User: The target is the DUF4926 domain-containing protein from Pseudomonadota.
Target sequence: MLKEHSQVVLKKPVPNLGLEPGDVGVVVHIHAQGAAYEVEFLTLDGHTIGLETIDAVDLRPASGSAVVHERERLAA
Starting binder, a 77-residue minibinder: SKEELIREQVEKYFALKKEGASSEEITEQRIKMSSLSFKYPAEGIDFFERYLKQNPDLSESDRNVVEKRLEKLKALQ

The predicted pose of the binder on its target:
């Protein structure tokens, strides 16, 4: 079960926000005892892209050993 | 009260923005504000609706922060 306030990685796109697999968000709420999560996605400069309810199967925890890369978001 | 807890977190967020706190501090507080409003959604909706009415002079950026959360909370109800 993913933890509140932890970083998570998309496994599937979120087209309405222009988000792709590999994009990182933060868990702000746990739904249905971990069946889904409310995830806030942010730009590097801290602007909120959006908040989405995402099924647990479409998320994985961010690895502490991951290397930071940038991806410029295309408008949805 | 739940509303007092939400108000405290929202007021901290806007105080940090006004004082020019670091992007990291502002982001951390925005996440806390979000988490609390989703934990108590009825109170969050009520608070954010009143906040928008009481603060008509919010910048577009600040208004968007509140409106995105309000819209999402309502959609989950």
């Amino acid at each position: 079960m993913l933890k509140e306030h932890s970083q998570v990685v998309l496994k599937k796109p979120v087209p309405n926000l222009g988000l792709e697999p590999g994009d990182v968000g933060v868990v702000v709420h746990i739904h249905a005892q971990g069946a889904a999560y409310e995830v806030e996605f942010l730009t590097l400069d801290g602007h909120t892209i959006g908040l989405e309810t995402i099924d647990a199967v479409d998320l994985r925890p961010a690895s502490g050993s991951a290397v930071v890369h940038e991806r410029e978001r295309l408008a949805a | 009260s739940k509303e007092e807890l939400i108000r405290e977190q929202v007021e901290k967020y806007f105080a940090l923005k006004k004082e020019g706190a670091s992007s990291e501090e502002i982001t951390e507080q925005r996440i806390k504000m979000s988490s609390l409003s989703f934990k108590y959604p009825a109170e969050g909706i009520d608070f954010f609706e009143r906040y928008l009415k009481q603060n008509p002079d919010l910048s577009e950026s600040d208004r968007n922060v509140v409106e995105k959360r309000l819209e999402k909370l309502k959609a989950l109800q």
The structures and the outcomes alike are computed by a structure prediction model, and no experiment has confirmed any of them. The first mutant has lysine in place of Arg30, threonine in place of Ile31 and glycine in place of Arg69. How does it compare with the starting binder?

Reply: It shows a large predicted loss, so the starting binder stays the incumbent. In that design, Arg30 on helix 2 and Arg69 on helix 4 both form salt bridges with the target's Glu40, and both hydrogen-bond to its Thr48. Ile31 lies against target His5 and Val26. The mutant has no reliably modelled interface, so its new contacts can't be read. Glycine has no side chain to replace Arg69's charge, which probably contributes, but the three replacements can't be separated.

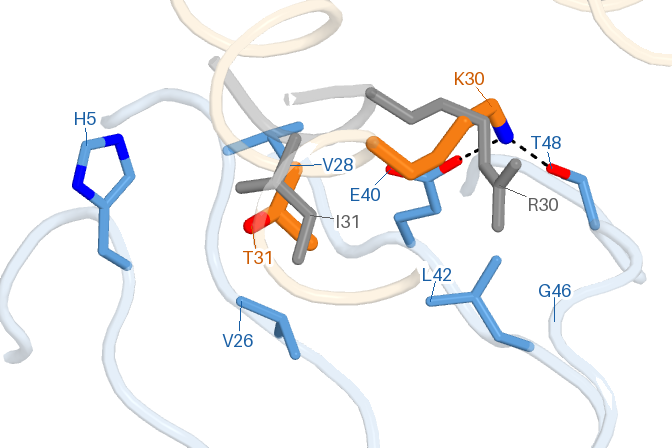
Close-up of lysine in place of Arg30 and threonine in place of Ile31, near target His5, Val26, Glu40 and Thr48, with the old side chains gray, the new ones orange and the target's residues blue. Here and below, any dashes link polar atoms that lie close in one sampled model; the discussion ignores those that don't recur across predictions.

User: What about glutamine in place of Phe38, together with leucine in place of Arg69?

Reply: Predicted affinity falls sharply, and the incumbent is unchanged. Phe38, on helix 2, sits against the target's Val28, His29, Glu38 and Leu51, while Arg69 holds its salt bridge with Glu40. The model finds no dependable placement for this mutant. One likely factor is that leucine, being uncharged, cannot pair with Glu40. Polar glutamine at the Phe38 position may also matter.

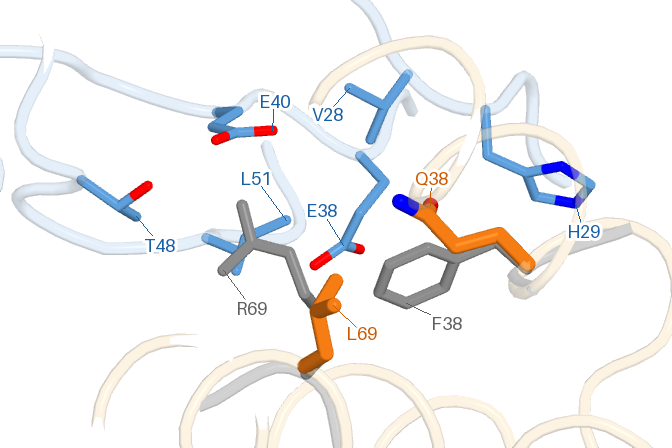
Close-up of glutamine in place of Phe38 and leucine in place of Arg69, laid onto the earlier design's pose, near target Val28, Glu38, Glu40 and Leu51.

User: Now take valine in place of Ile31, glutamine in place of Arg69 and glutamate in place of Lys72.

Reply: This mutant is predicted to weaken binding by a wide margin and is set aside. In the incumbent, Lys72 on helix 4 makes a salt bridge with the target's Glu38, hydrogen-bonds to Thr53 and rests on Leu51 and Glu52. Glutamate reverses the charge there, so repulsion from Glu38 is a plausible cause. The mutant's own interface is too uncertain to check that, and the other two replacements may share the blame.

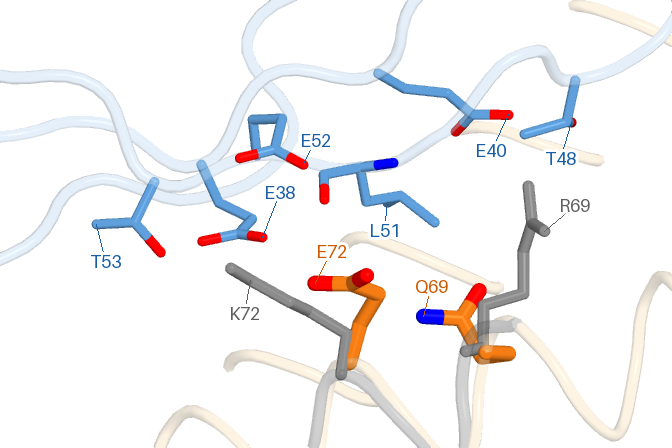
Close-up of glutamate in place of Lys72 and glutamine in place of Arg69, laid onto the earlier design's pose, near target Glu38, Glu40, Leu51 and Thr53.

User: The next mutant puts isoleucine in place of Thr27 and glutamate in place of Ser61. Does that help or hurt?

Reply: The modelled interaction gets much stronger, and both replacements are carried forward in a new incumbent. Thr27, on helix 2, has only slight contact with the target's Leu42 and Gly46; Ile27 lies firmly against both. On helix 4, Ser61 is merely near target His47, whereas Glu61 hydrogen-bonds to it. Ser23 also gains a hydrogen bond to the backbone of Leu44, though Arg30, Ser35 and Arg69 each lose one elsewhere. Greasy isoleucine suits a neighbor like Leu42, a reasonable inference, but the two replacements' shares are unknown.

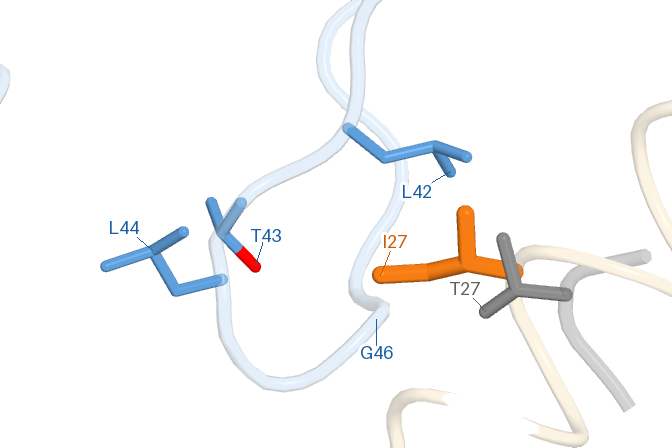
Close-up of isoleucine in place of Thr27, near target Leu42, Thr43, Leu44 and Gly46.

User: On that new incumbent, what do leucine in place of Phe38 and arginine in place of Lys72 do?

Reply: They bring a large predicted loss, so neither is kept. Yet the contacts look largely intact. Leu38 still touches the target's Val28, His29 and Glu38, giving up only Leu51. Arg72 keeps the salt bridge with Glu38 and the hydrogen bond to Thr53. Ser23 loses its hydrogen bond to the Leu44 backbone, while Ser35 and Arg69 gain hydrogen bonds. These changes don't account for so large a drop.

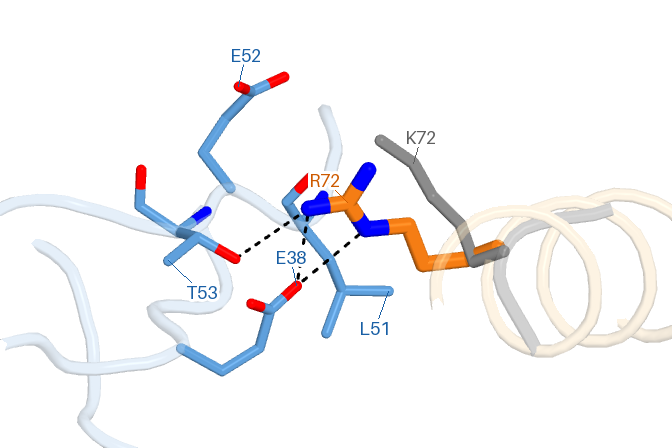
Close-up of arginine in place of Lys72, with the old binder laid onto the new pose, near target Glu38, Leu51, Glu52 and Thr53.

User: Suppose helix 4 gets leucine in place of Glu61, valine in place of Arg69 and methionine in place of Lys72.

Reply: Predicted affinity drops heavily, and the incumbent stands. It has Glu61 hydrogen-bonded to the target's His47, Arg69 paired with Glu40 and Lys72 paired with Glu38. All three replacements are uncharged and hydrophobic, so losing the two salt bridges is a likely reason. The model gives no trustworthy interface for the mutant, and no single replacement can be singled out.

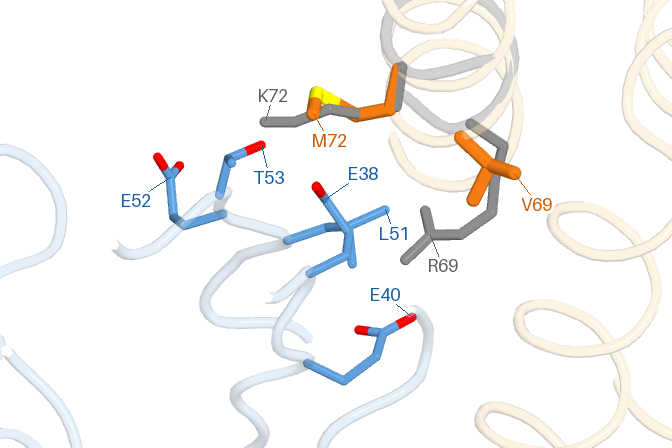
Close-up of methionine in place of Lys72 and valine in place of Arg69, laid onto the earlier design's pose, near target Glu38, Glu40, Leu51 and Thr53.

User: And lysine in place of Ser23, leucine in place of Glu61, leucine in place of Arg69 and arginine in place of Lys72, all at once?

Reply: That mutant also has a large predicted loss and is not adopted. Here the interface can be read. Lys23 stays against target Asp45 but lacks serine's hydrogen bond to the Leu44 backbone. Leu61 touches His47 without hydrogen-bonding to it. Leu69 has no salt bridge with Glu40 and little contact with Leu51, while Arg72 keeps its bond to Glu38. The missing charge at position 69 probably hurts, though it is one change among four.

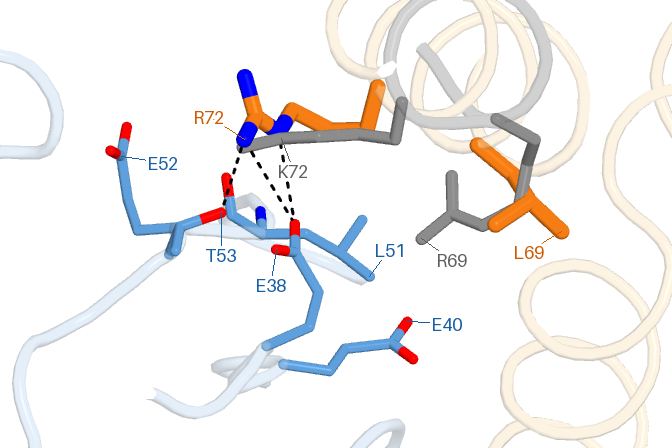
Close-up of arginine in place of Lys72 and leucine in place of Arg69, near target Glu38, Glu40, Leu51 and Thr53.

User: How does the incumbent take glutamate in place of Ser34, lysine in place of Glu61, alanine in place of Val65 and methionine in place of Leu76?

Reply: Badly: the modelled interaction gets far weaker, and the incumbent remains. Ser34, on helix 2, rests on the target's Val28 and hydrogen-bonds to Glu40. Glutamate there would bring a second negative charge close to Glu40, a probable source of repulsion. Val65 and Leu76 have only marginal target contact to begin with. No stable interface is modelled for the mutant, so the effects stay entangled.

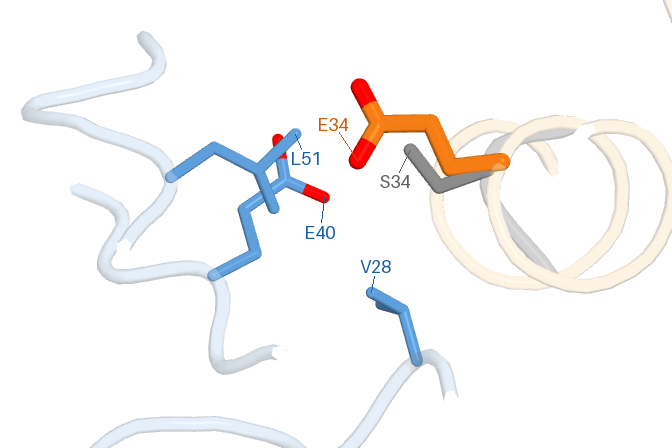
Close-up of glutamate in place of Ser34, near target Val28, Glu40 and Leu51.

User: Then consider methionine in place of Ile31, leucine in place of Phe38, arginine in place of Lys68 and glutamate in place of Lys72.

Reply: Binding is predicted to weaken greatly, and nothing carries over. In the incumbent, Ile31 spans the target's His5, Val26, Val28 and Glu40, Lys68 lies on Leu51, and Lys72 pairs with Glu38. Glutamate at position 72 again sets like charge against like, the likeliest single problem. The model doesn't place this mutant with any certainty, so the other three can't be cleared or blamed.

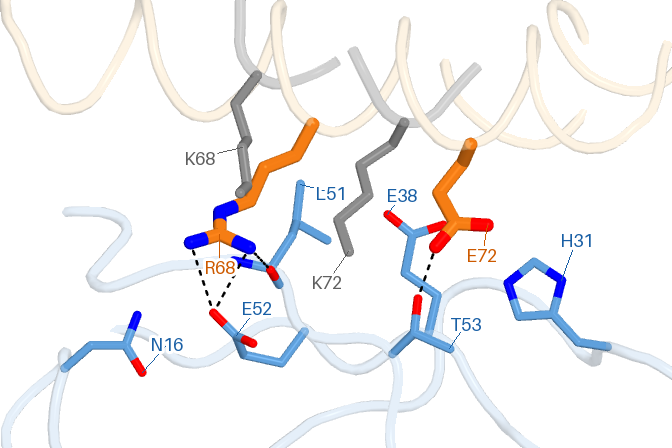
Close-up of glutamate in place of Lys72 and arginine in place of Lys68, near target Glu38, Leu51, Glu52 and Thr53.

User: What if leucine goes in place of Ile27, proline in place of Phe38, glutamate in place of Lys68 and glutamine in place of Arg69?

Reply: The result is a large predicted loss, and the incumbent holds. Ile27 loses its place against target Leu42 and Gly46, Phe38 its broad contact around Val28 and Leu51, and Arg69 its salt bridge with Glu40, with no clear new contacts modelled in exchange. Proline tends to disrupt helices, and position 38 lies within helix 2, so that replacement is a natural suspect, though not an isolated one.

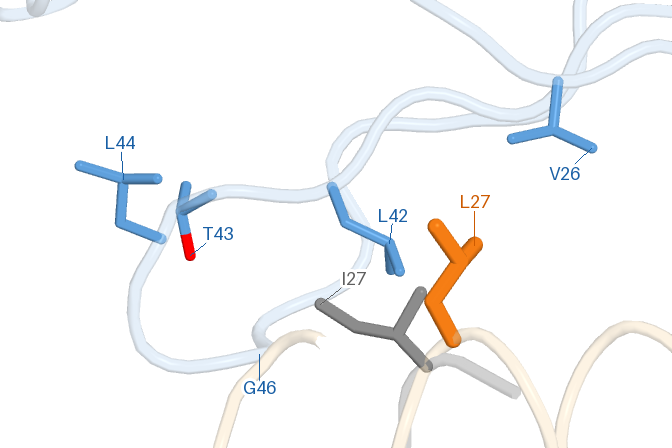
Close-up of leucine in place of Ile27, near target Val26, Leu42, Leu44 and Gly46.

User: Staying on helix 2, what happens with asparagine in place of Ser23, lysine in place of Ile31 and aspartate in place of Ser35?

Reply: Predicted affinity falls a long way, so the mutant is dropped. Ile31 sits among target residues that include Val26 and Val28, and Ser35 hydrogen-bonds to His5. Lysine would put a positive charge beside those valines, which likely costs favorable hydrophobic contact. With no settled interface for the mutant, the roles of asparagine and aspartate remain open.

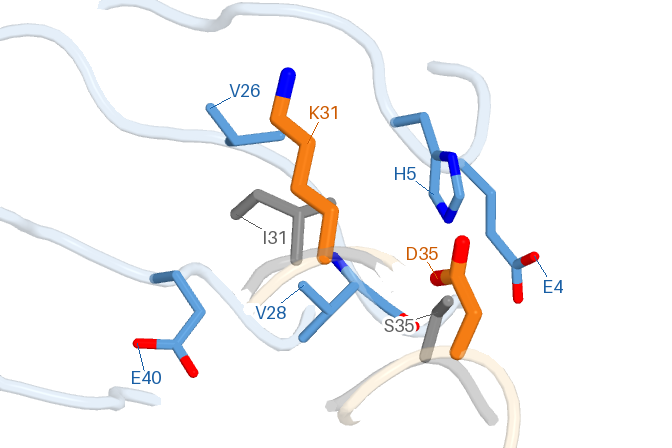
Close-up of lysine in place of Ile31 and aspartate in place of Ser35, laid onto the earlier design's pose, near target His5, Val26, Val28 and Glu40.

User: Would larger aromatic groups do something different: tyrosine in place of Ile27 and tyrosine in place of Lys68, with asparagine in place of Glu61?

Reply: The mutant is predicted to bind much more weakly, even though both tyrosines find contacts. Tyr27 adds target Val26 to Leu42 and Gly46. Tyr68 reaches Thr48, Gly50 and Leu51, and hydrogen-bonds to the Leu51 backbone. Against that, Asn61 loses the hydrogen bond to His47, Ser23 loses the one to the Leu44 backbone, and Arg30 gives up its salt bridge with Glu40. The contacts don't show which change matters most, only that more contact does not guarantee a better prediction. The incumbent stays.

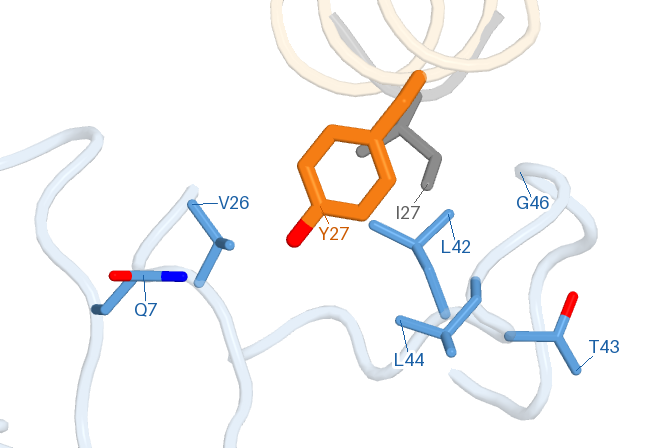
Close-up of tyrosine in place of Ile27, near target Val26, Leu42, Leu44 and Gly46.

User: Leucine in place of Phe38 and arginine in place of Lys72 come back, this time with glutamine in place of Arg30. What is the outcome?

Reply: There is a plain predicted gain, and all three replacements enter the new incumbent. Gln30 has no salt bridge with the target's Glu40, but it hydrogen-bonds to Thr48 and to the Gly46 backbone and rests on Leu42. Leu38 keeps Val28, His29 and Glu38; Arg72 keeps its salt bridge with Glu38 and its hydrogen bond to Thr53. The same pair without Gln30 shows a large loss against the same earlier design, so glutamine makes the difference in this setting. Arg69 still pairs with Glu40, which may make a second positive charge there dispensable.

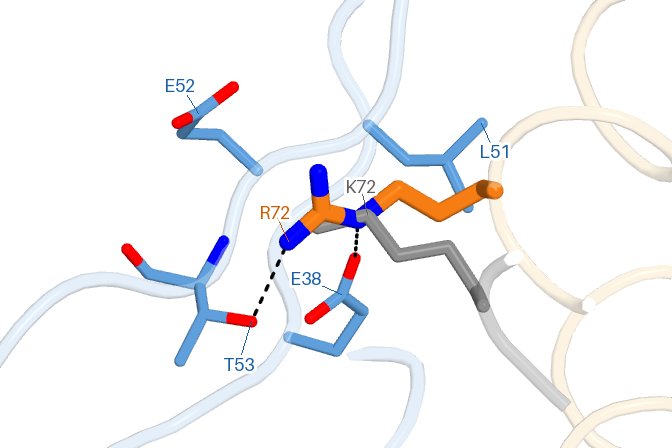
Close-up of arginine in place of Lys72, near target Glu38, Leu51, Glu52 and Thr53.

User: With those in place, how about glutamine in place of Ile26, phenylalanine in place of Ile27 and threonine in place of Ile31?

Reply: This brings a steep predicted loss, and the incumbent is kept. Ile26 is only close to target Gly46, but Ile27 lies on Leu42 and Gly46, and Ile31 on His5 and Val26. Threonine is smaller and more polar than isoleucine, so weaker hydrophobic contact at position 31 is a fair inference. The mutant's interface isn't resolved, and phenylalanine at position 27 may contribute too.

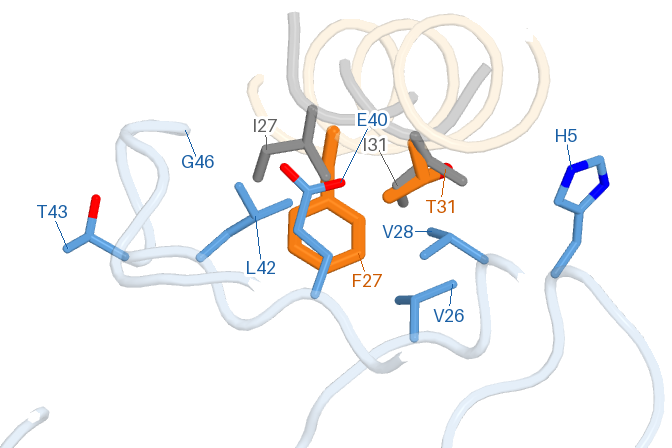
Close-up of threonine in place of Ile31 and phenylalanine in place of Ile27, near target His5, Val26, Leu42 and Gly46.

User: Try tyrosine in place of Ile26, arginine in place of Leu38, serine in place of Glu61 and tyrosine in place of Arg72.

Reply: The modelled interaction becomes far weaker, so none of the four is retained. Leu38 rests on the target's Val28, His29 and Glu38, and Arg72 carries the salt bridge with Glu38. Tyrosine is neutral at ordinary pH and cannot replace that charge pairing, which probably counts against the mutant. Glu61 makes only light contact with Gly46 and His47 in this incumbent. No firm interface emerges, so the four effects can't be untangled.

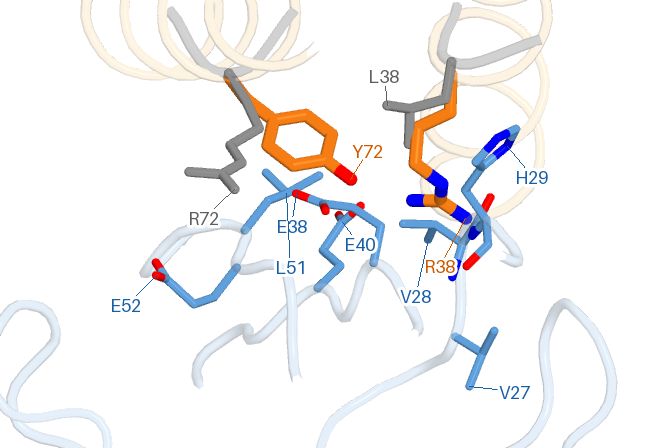
Close-up of tyrosine in place of Arg72 and arginine in place of Leu38, laid onto the earlier design's pose, near target Val28, His29, Glu38 and Leu51.

User: The next mutant combines glutamine in place of Glu24, alanine in place of Leu36, leucine in place of Lys68 and glutamate in place of Ala75. Where does it land?

Reply: It lands ahead, with a plain predicted gain, and all four replacements join the incumbent. Positions 24, 36 and 75 have no steady contact with the target before or after. Leu68 rests on target Thr48, just as Lys68 does. Elsewhere, Ile31 gains contact with Leu42, while Asn64 loses a hydrogen bond to the Thr48 backbone. The contacts therefore don't explain the gain, and it can't be assigned to any one replacement.

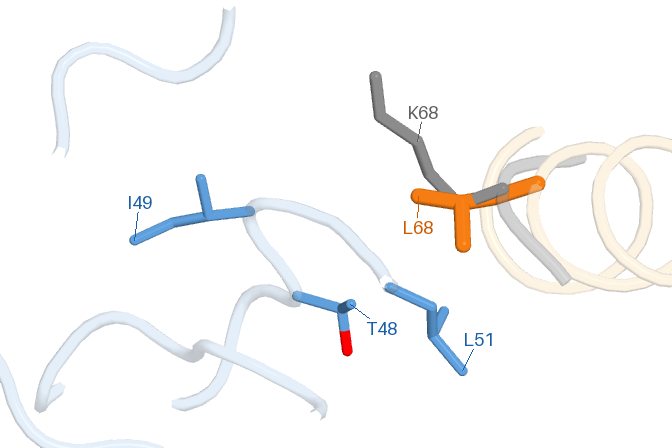
Close-up of leucine in place of Lys68, near target Thr48, Ile49 and Leu51.

User: On this version, what follows from valine in place of Leu38 and glutamate in place of Arg72?

Reply: A large predicted loss follows, and the incumbent is untouched. Arg72 makes a salt bridge with the target's Glu38 and hydrogen-bonds to Thr53 and to the Leu51 backbone. Glutamate would face Glu38 with the same negative charge, so repulsion is the likely trouble. Valine is also smaller than leucine, but its part can't be judged, since the mutant has no well-defined interface.

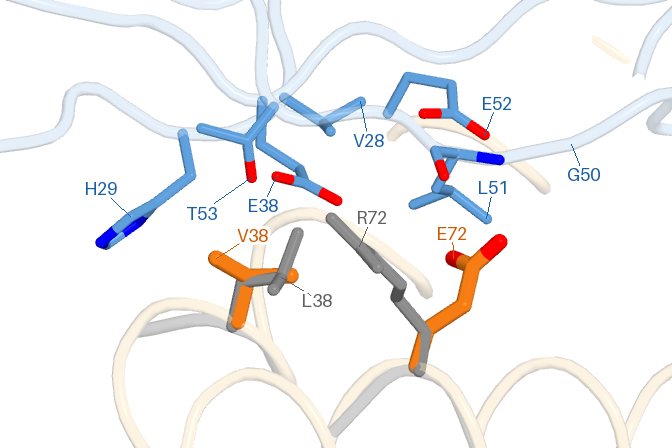
Close-up of glutamate in place of Arg72 and valine in place of Leu38, laid onto the earlier design's pose, near target Val28, Glu38, Leu51 and Thr53.

User: And phenylalanine in place of Ser35 with histidine in place of Leu68?

Reply: Binding is predicted to weaken severely, and neither replacement is accepted. Ser35 is small and well connected: it hydrogen-bonds to the target's Glu4, His5 and the Val28 backbone. Phenylalanine's side chain cannot form ordinary hydrogen bonds of that kind and is much bulkier, a likely reason for the loss. Histidine at position 68 is a second unknown, and the model offers no clear interface to settle it.

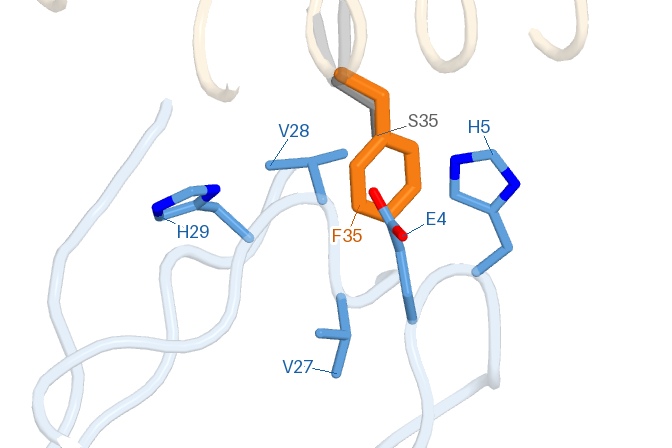
Close-up of phenylalanine in place of Ser35, laid onto the earlier design's pose, near target Glu4, His5, Val28 and His29.

User: Which design is the overall best, then?

Reply: It is the incumbent with glutamine at 24, 30 and no further change after Leu68 comes in. Against the starting binder it shows a large predicted gain, from nine replacements: Gln24, Ile27, Gln30, Ala36, Leu38, Glu61, Leu68, Arg72 and Glu75.
Final binder sequence: SKEELIREQVEKYFALKKEGASSQEIIEQQIKMSSASLKYPAEGIDFFERYLKQNPDLSEEDRNVVELRLERLKELQ

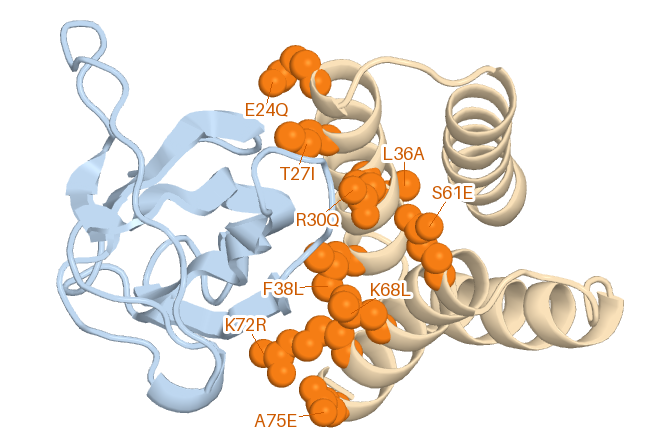
The whole final complex, with the target pale blue, the binder pale orange and the side chains that differ from the start shown as orange spheres.

User: What does this target want from a binder?

Reply: The predictions favor two helices that match a mixed surface of acids and hydrophobic residues. On helix 4, keep a positive charge at position 72 to pair with target Glu38: lysine and arginine both appear in leading designs, while every mutant with glutamate, methionine or tyrosine there loses. Keep Arg69 for Glu40; mutants with glycine, leucine, glutamine or valine all lose, though always alongside other changes.

On helix 2, isoleucine at 27 and 31 suits the area around target Val26 and Leu42. Even similar hydrophobic side chains at those positions appear only in losing mutants, but never alone. Position 38 favors a sizeable hydrophobic residue, phenylalanine or leucine, near Val28. Position 30 works best as glutamine once Leu38 and Arg72 are present, the clearest comparison here. Small serines at 34 and 35 fit their hydrogen bonds with Glu40, Glu4 and His5.

Glu61 can hydrogen-bond to His47, and Leu68 is acceptable against Thr48, but the evidence for each comes from combined changes. Above all, avoid negative charge facing Glu38 or Glu40, avoid proline within helix 2, and don't assume that extra contact means stronger predicted binding.